# Substitutions in an antibody Fv against a Clostridium XRE family regulator

The target is an XRE family transcriptional regulator from Clostridium.

Target sequence: MNNKIREFIKDKGLKASDVIKETGLSKSYFYDVMNCNSIPSLTNARKISSTIGVTLDELFPNKKKGE

Starting Fv, numbered sequentially along each chain: VH: EVKLVESGGGLVKPGGSLKLSCAASGFTLSSYYMSWVRQTADKRLEWVASILKSGITLYSGSVKGRFTISRDIARNILYLQMSSLRSEDTAMYYCARAQKKSRGLDHWGQGTLVTVSS VL: DVVVTQTPLSLPVSLGDQASISCRSSEVFRSPLRLLFLEWYLQKPGQSPKLLIYKASNRAPGVPDRFSGSGSGTDFTLKISRVEAEDLGVYYCFDTFRSPQKFGGGTKLEIK

Predicted structure:
Amino acid sequence: MNNKIREFIKDKGLKASDVIKETGLSKSYFYDVMNCNSIPSLTNARKISSTIGVTLDELFPNKKKGE
Amino acid sequence: EVKLVESGGGLVKPGGSLKLSCAASGFTLSSYYMSWVRQTADKRLEWVASILKSGITLYSGSVKGRFTISRDIARNILYLQMSSLRSEDTAMYYCARAQKKSRGLDHWGQGTLVTVSS
Amino acid sequence: DVVVTQTPLSLPVSLGDQASISCRSSEVFRSPLRLLFLEWYLQKPGQSPKLLIYKASNRAPGVPDRFSGSGSGTDFTLKISRVEAEDLGVYYCFDTFRSPQKFGGGTKLEIK
Repeated sequence: MNNKIREFIKDKGLKASDVIKETGLSKSYFYDVMNCNSIPSLTNARKISSTIGVTLDELFPNKKKGE
Repeated sequence: EVKLVESGGGLVKPGGSLKLSCAASGFTLSSYYMSWVRQTADKRLEWVASILKSGITLYSGSVKGRFTISRDIARNILYLQMSSLRSEDTAMYYCARAQKKSRGLDHWGQGTLVTVSS
Repeated sequence: DVVVTQTPLSLPVSLGDQASISCRSSEVFRSPLRLLFLEWYLQKPGQSPKLLIYKASNRAPGVPDRFSGSGSGTDFTLKISRVEAEDLGVYYCFDTFRSPQKFGGGTKLEIK
């Protein structure tokens, strides 16, 4: 599943460590999700999106190529 | 000196289209978070759209699907393409630049007026 | 959508008074990172808005120290310790934490 976690952290001027701390997720799991190596549960996706301050649709866009 | 100059406003019928431009000087557009903000006659401010340094675009719910924010990096111009215009889109449209390390909009243009009327 | 409520809508003062303006968000999720995304603006008649405060409490360059911002959670305050004539206008808070971003409705600071 493609995501914009890295982009939003950078564009909002956040530190990944601060975001990880606030989500309560492990560092390794957070990076696995960010790097598209794991698909998060709905609960964990909501933790990430709420911590960063974006919607799930913005963080995990459904937009297909060409749209 | 940082300068933002909006243009392209005018009178347009409901359902029509209009493209706003914001000429930027004194800085490189792609290095900053840029926004369009509009002000209605009652002086309320409404965020319209933003383009992040990465090129990610964000829209208010009231304009999503109808407006497109874009930039021409080579010419240093920010755009707002408006379509399916409604009377509630009538406003003064401002182009604004955020600070380098915050979302604080520290430079604003003079605005360009869009009037949507039969 | 988040609702940002600004009070009062009109604030009549005498020069030299202290003024206090409140900005409250309907947001239910609390993040300590939220403070990084709250701003205050002043718009004087016939001018574009100007940034006063960013990250809830930092004064923009050139803003006098009689302006101070504070807040926690969903409640933020702008204070002016001694109002001067140049401070008159409409003040807006702006919550940029969540999409869509929301301005408060404005507070007109005017001479009574």

All structures and binding outcomes described here are computed rather than measured.

## Trial 1: VH R103Y and VL P32R

In the starting design, VH Arg103 in CDR-H3 lies against target Lys12, putting like charges together, while VL Pro32 in CDR-L1 rests on target Glu22. The double variant is predicted to bind more tightly and becomes the current lead.

VH Tyr103 keeps the lysine contact without the positive charge. VL Arg32 adds a hydrogen bond from its backbone to target Glu22, which proline, lacking an amide hydrogen, cannot donate. Either substitution could account for the gain.

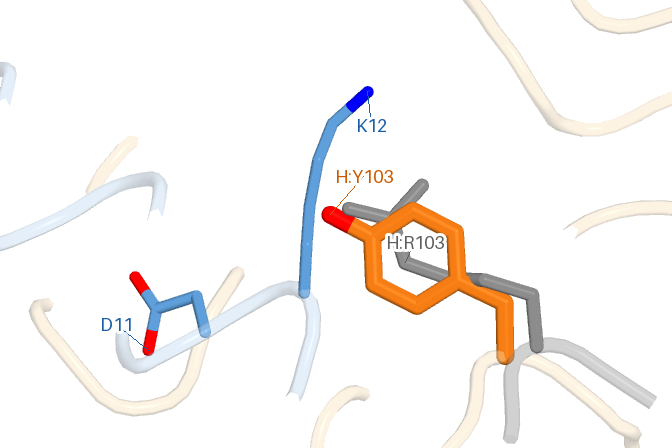
VH R103Y beside target Asp11 and Lys12, with the old side chain in gray, the new one in orange and target residues in blue. Only one of the repeated predictions is pictured each time, with dashes for its possible hydrogen bonds; only those that persist from model to model count as bonds in the text.

## Trial 2: VL F37Y

VL Phe37 in CDR-L1 sits against target Lys12 and Leu14. With tyrosine here, the Fv is expected to be a weaker binder than the current lead, so phenylalanine stays.

The tyrosine keeps both contacts and hydrogen-bonds to the backbone of target Lys12, and VL Ser99 gains bonds to target Gly53 and Glu58. However, VL Ser31 and Arg32 lose their bonds to target Thr51 and Glu22, and VL Leu33 leaves target Val19. Accommodating the hydroxyl seems to displace the rest of CDR-L1.

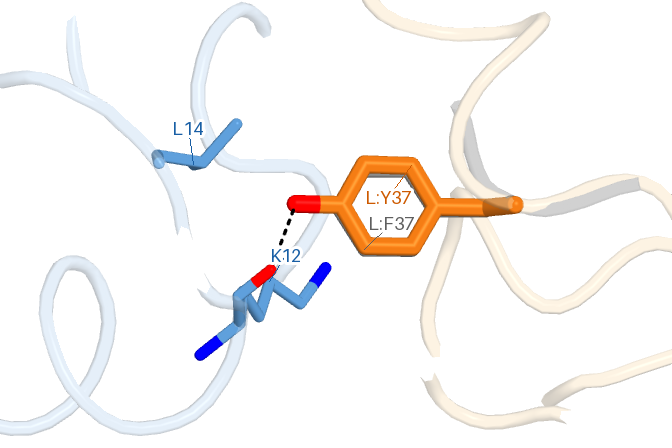
VL F37Y with target Lys12 and Leu14.

## Trial 3: VL F97N

VL Phe97 in CDR-L3 covers target Ile52 and Gly53, and its backbone hydrogen-bonds to target Lys12. Predicted binding is essentially unchanged with asparagine, and the substitution is not kept.

The backbone bond survives, but the ring's packing goes, as do the contacts of VL Phe29 with target Ser50 and VL Phe37 with target Leu14. New contacts may compensate: VL Ser99 bonds to target Gly53 and Glu58, and VL Leu33 reaches target Glu22.

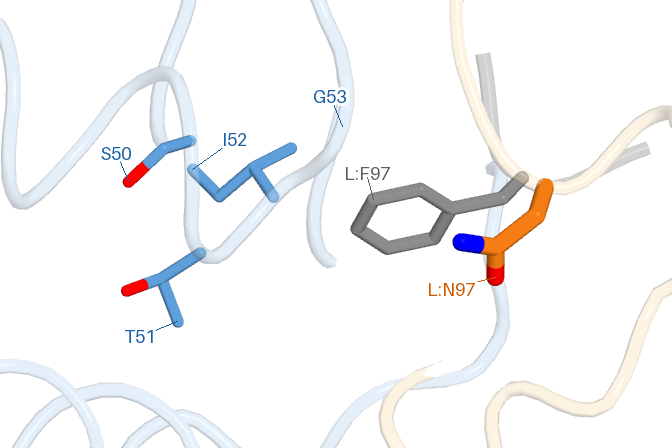
VL F97N with target Ser50, Thr51, Ile52 and Gly53.

## Trial 4: VL R32K

VL Arg32 lies along target Glu22 and bonds to it through the binder's backbone. The lysine variant is expected to bind about as tightly, and the current lead keeps arginine.

Lysine makes the same contacts and carries the same charge, suggesting that the guanidinium group adds nothing special.

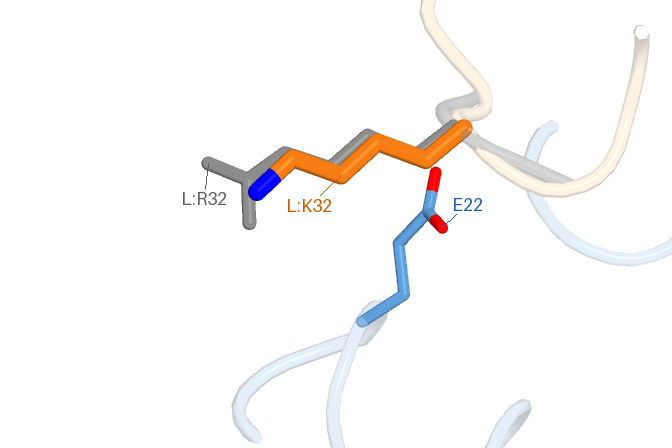
VL R32K beside target Glu22.

## Trial 5: VH Y33D

VH Tyr33 in CDR-H1 has no consistent contact with the target. Replacing it with aspartate gives what is expected to be a stronger binder, which becomes the current lead.

The new carboxylate sits near target Asp11, a pairing that would ordinarily be repulsive. The contacts do not explain this gain.

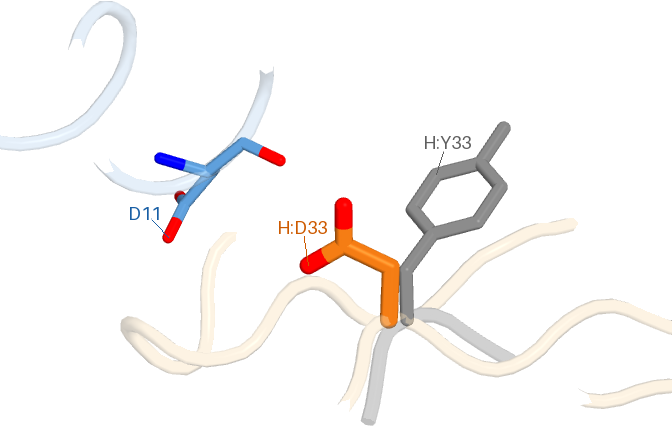
VH Y33D near target Asp11.

## Trial 6: VH D33R

This substitution reverses the charge of VH Asp33, the neighbour of target Asp11. The variant is predicted to bind more weakly, and aspartate is retained.

Arginine does form a salt bridge with target Asp11. VH Tyr103 also bonds to that aspartate, and VH Leu58 meets target Glu58. But VH Ser54 loses both its side-chain and backbone hydrogen bonds to target Asp11, so the bridge probably replaces a more favorable arrangement.

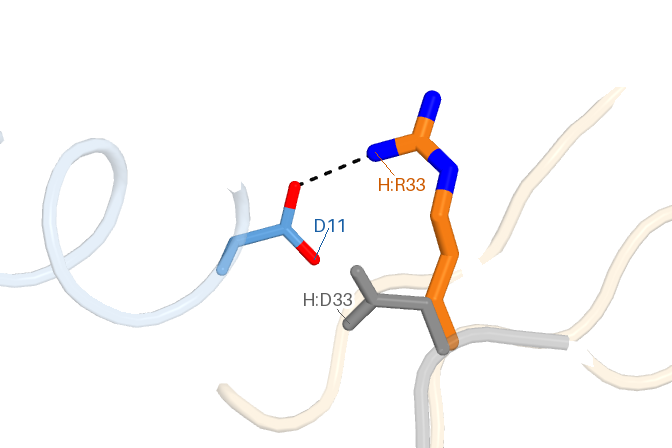
VH D33R near target Asp11.

## Trial 7: VL F29L

VL Phe29 in CDR-L1 leans on target Ser50. Weaker binding is predicted for leucine, leaving the current lead as it is.

Leucine still touches the same serine, so the contacts alone say little. A flat ring may cover this part of the target helix better than a smaller, branched side chain.

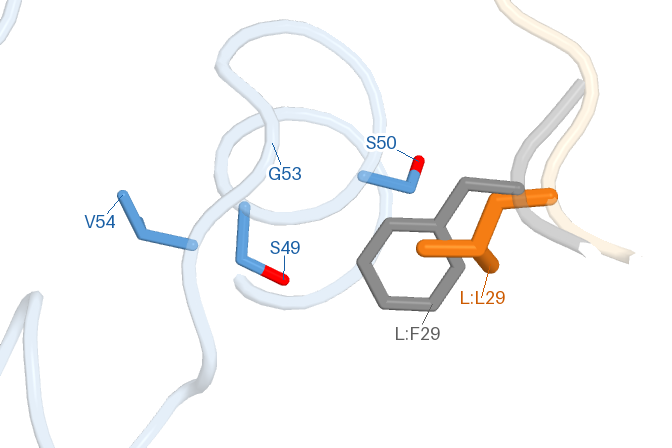
VL F29L with target Ser49, Ser50, Gly53 and Val54.

## Trial 8: VL F97P

Proline replaces VL Phe97, which contacts target Ile52 and Gly53 and bonds through its backbone to target Lys12. This Fv is expected to be a far weaker binder and is dropped.

The complex cannot be modelled reliably, so there are no new contacts to read. Since asparagine is tolerated, losing the ring is unlikely to be the whole cause. Proline's restricted backbone probably distorts CDR-L3.

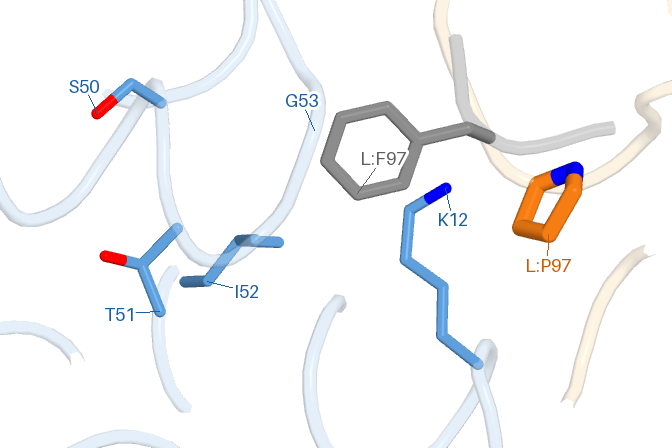
VL F97P with target Lys12 and Ser50 through Gly53.

## Trial 9: VH Y103I

VH Tyr103 rests against target Lys12. With isoleucine, the Fv is predicted to bind more weakly, so tyrosine remains.

Isoleucine only grazes the lysine, and VH Ser54 loses its backbone bond to target Asp11, although VL Leu33 picks up target Glu22. A short, beta-branched side chain likely fits the lysine's methylene chain less well than an aromatic face.

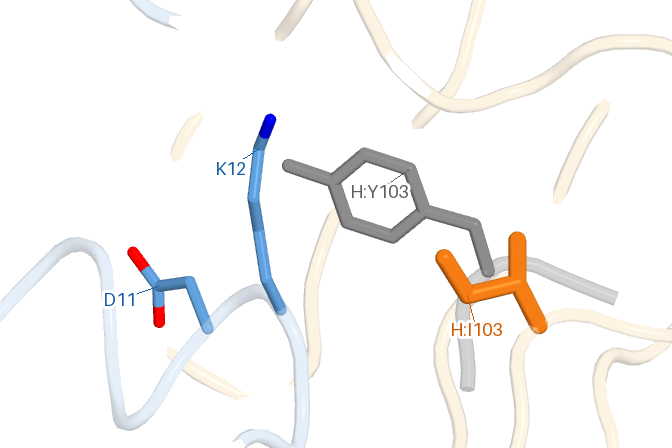
VH Y103I with target Asp11 and Lys12.

## Trial 10: VH L58G and VL S31D

VH Leu58 in CDR-H2 just brushes target Glu58, while VL Ser31 in CDR-L1 touches target Thr51 and hydrogen-bonds to its backbone. Together the substitutions are predicted to weaken binding greatly, and neither is kept.

No dependable binding mode emerges. Aspartate may be unable to replace the serine hydroxyl as a donor, and glycine may loosen CDR-H2, but their effects cannot be separated.

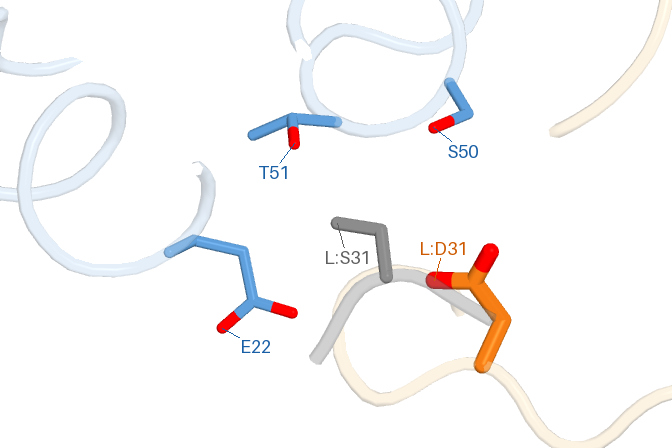
VL S31D, laid onto the earlier design's pose, with target Glu22, Ser50 and Thr51.

## Trial 11: VH Y103P

Here proline takes the place of VH Tyr103, whose partner is target Lys12. The result is expected to be a much weaker binder, and the current lead stands.

Proline makes no lasting target contact, and a new contact between VL Phe97 and target Thr51 evidently does not compensate. The likely costs are the lost packing on the lysine and a constrained CDR-H3 backbone.

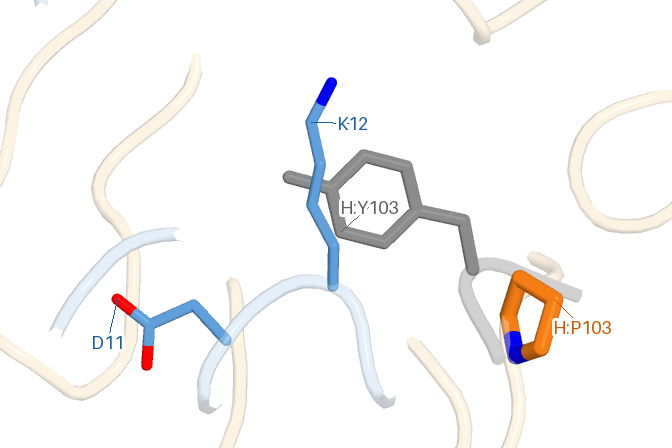
VH Y103P with target Asp11 and Lys12.

## Trial 12: VH L52N and VL F97L

VH Leu52 in CDR-H2 contacts target Phe8 and Asp11, and VL Phe97 engages target Lys12, Ile52 and Gly53. The double variant is predicted to bind far more weakly and is set aside.

Its placement on the target is too uncertain to interpret. A polar asparagine beside target Phe8 is a plausible liability, but the VL substitution may contribute too.

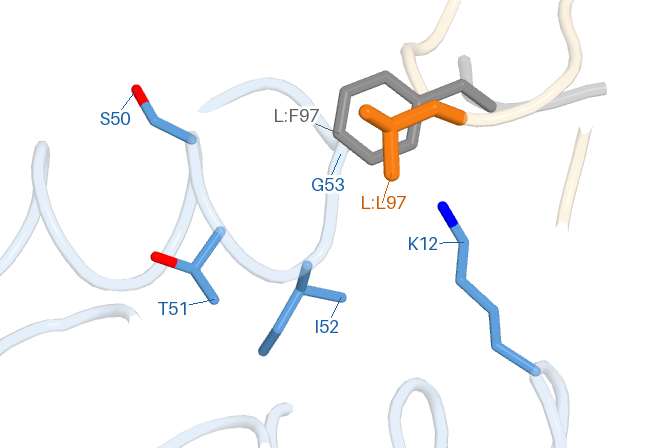
VL F97L with target Lys12 and Ser50 through Gly53.

## Trial 13: VH L52H

VH Leu52, lying against target Phe8 and Asp11, now changes alone. Histidine is expected to make a weaker binder, so leucine stays.

Histidine holds target Asp11 but loses Phe8. Nearby, VH Ser54 gives up target Glu7 and its backbone bond to target Asp11, and VH Ile56 leaves target Lys4. VL Arg32 gains a salt bridge to target Glu22, apparently not enough. Leucine's nonpolar contact probably helps seat all of CDR-H2.

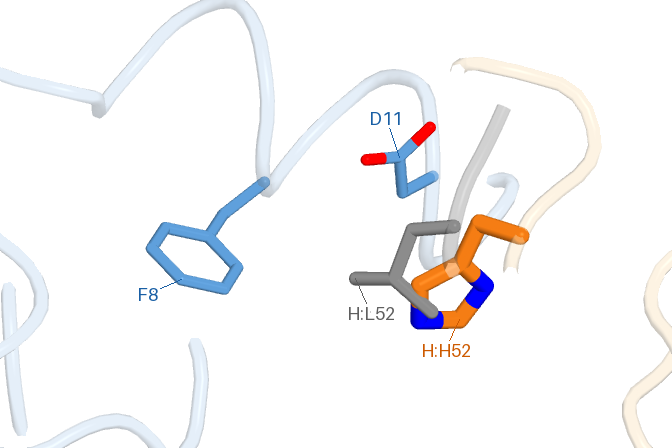
VH L52H with target Phe8 and Asp11.

## Trial 14: VL L33M and VL R98Y

VL Leu33 touches target Val19, and VL Arg98 in CDR-L3 touches target Gly53. Much weaker binding is predicted for the pair, and both are discarded.

VL Tyr98 keeps the glycine contact, while VL Met33 spreads over target Leu14, Asp18, Val19, Glu22 and Thr51. Despite further gains by VH Leu58 and VL Ser99, VL Ser31 loses target Thr51, and VL Arg32 loses its bond to target Glu22 and approaches the like-charged target Lys21. Methionine may push CDR-L1 out of position, though neither substitution is tested alone.

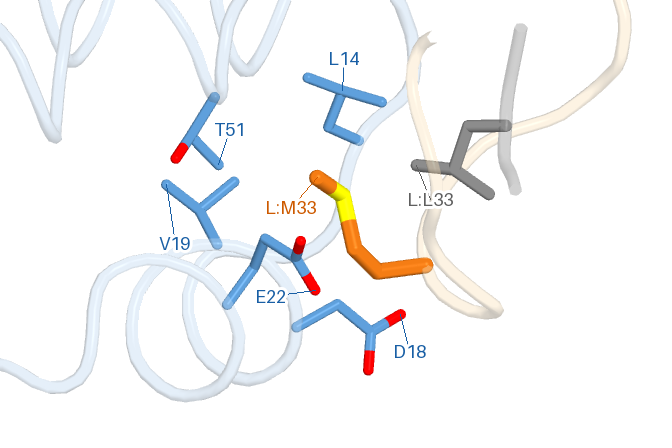
VL L33M, with the old binder laid onto the new pose, among target Leu14, Asp18, Val19, Glu22 and Thr51.

## Trial 15: VH D33Q and VL F29N

VH Asp33 sits near target Asp11, and VL Phe29 covers target Ser50. This variant is predicted to bind more weakly than the current lead and is not carried forward.

VH Gln33 has no persistent contact. VL Asn29 still touches target Ser50 and adds a bond to its backbone, while VL Leu33 reaches target Leu14. Losing the aspartate, the ring or both could outweigh these additions, in keeping with the earlier single substitutions.

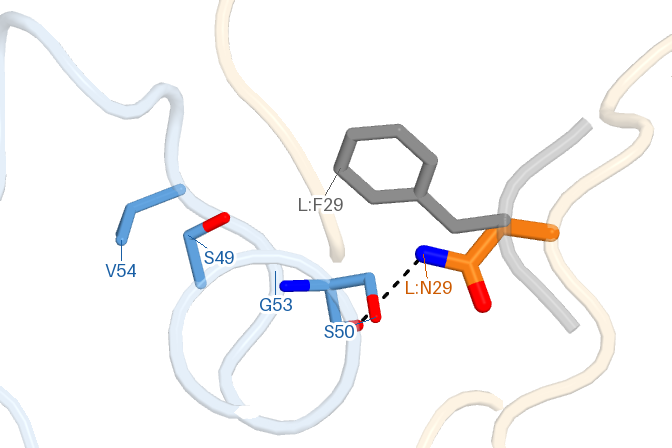
VL F29N with target Ser49, Ser50, Gly53 and Val54.

## Trial 16: VH Y103F

This substitution removes only the hydroxyl of VH Tyr103, which lies against target Lys12. The Fv is predicted to bind more tightly and becomes the current lead.

Phenylalanine keeps the same contact, so the cause is not directly visible. The ring may supply the useful packing, with the hydroxyl adding mainly a desolvation cost.

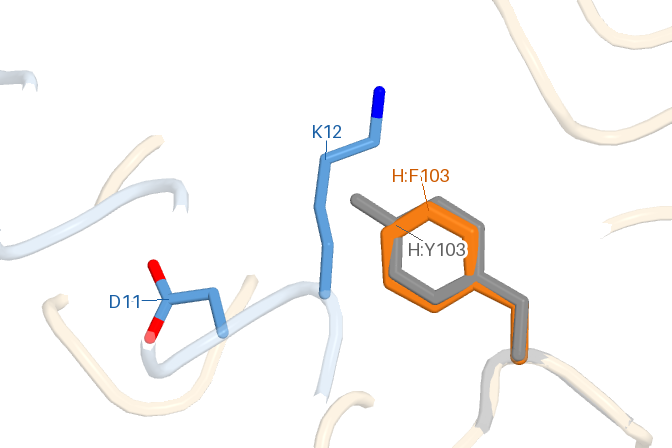
VH Y103F with target Asp11 and Lys12.

## Trial 17: VH S54Q

VH Ser54 touches target Glu7 and hydrogen-bonds to target Asp11 through both side chain and backbone. The glutamine variant is expected to be a far weaker binder, and serine is retained.

Glutamine loses both bonds and merely skims target Glu7, Lys10 and Asp11, while VH Lys53 trades its packing on target Asp11 for a salt bridge. Serine's small size probably lets hydroxyl and backbone reach the carboxylate together.

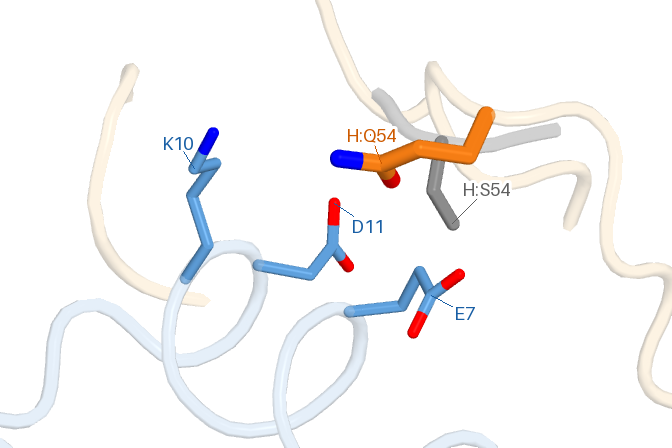
VH S54Q with target Glu7, Lys10 and Asp11.

## VH Y33D, VH R103F and VL P32R together

The best design comes from trial 16 and carries these three substitutions. It is predicted to bind far more tightly than the starting Fv, with a confidently modelled interface.

Final sequence: VH: EVKLVESGGGLVKPGGSLKLSCAASGFTLSSYDMSWVRQTADKRLEWVASILKSGITLYSGSVKGRFTISRDIARNILYLQMSSLRSEDTAMYYCARAQKKSFGLDHWGQGTLVTVSS VL: DVVVTQTPLSLPVSLGDQASISCRSSEVFRSRLRLLFLEWYLQKPGQSPKLLIYKASNRAPGVPDRFSGSGSGTDFTLKISRVEAEDLGVYYCFDTFRSPQKFGGGTKLEIK

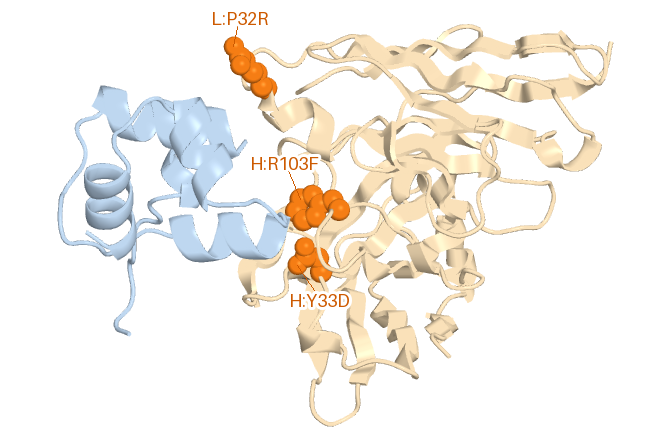
The whole final complex, with the target pale blue, the binder pale orange and the side chains that differ from the start as orange spheres.

## What this target wants from a binder

On VH, the predictions favor a small hydrogen-bonding Ser54 at target Asp11 and a nonpolar Leu52 at target Phe8, which VH Ile56 also contacts. Against target Lys12 they favor an aromatic ring at VH 103, preferably phenylalanine. Aspartate is preferred at VH 33, for reasons the contacts leave open.

On VL, they favor phenylalanine at 29, against target Ser50, and at 37, against target Lys12 and Leu14. The favored CDR-L1 arrangement has VL Ser31 bonded to target Thr51, VL Leu33 on target Val19, and arginine or lysine at VL 32 bonded through its backbone to target Glu22. VL 97 accepts phenylalanine or asparagine, both of which preserve its backbone bond to target Lys12.

The predictions disfavor proline at VH 103 or VL 97, glutamine at VH 54 and histidine at VH 52. They also argue against adding salt bridges, hydrogen bonds or packing at the expense of the existing bonds to target Asp11, Glu22 and Thr51.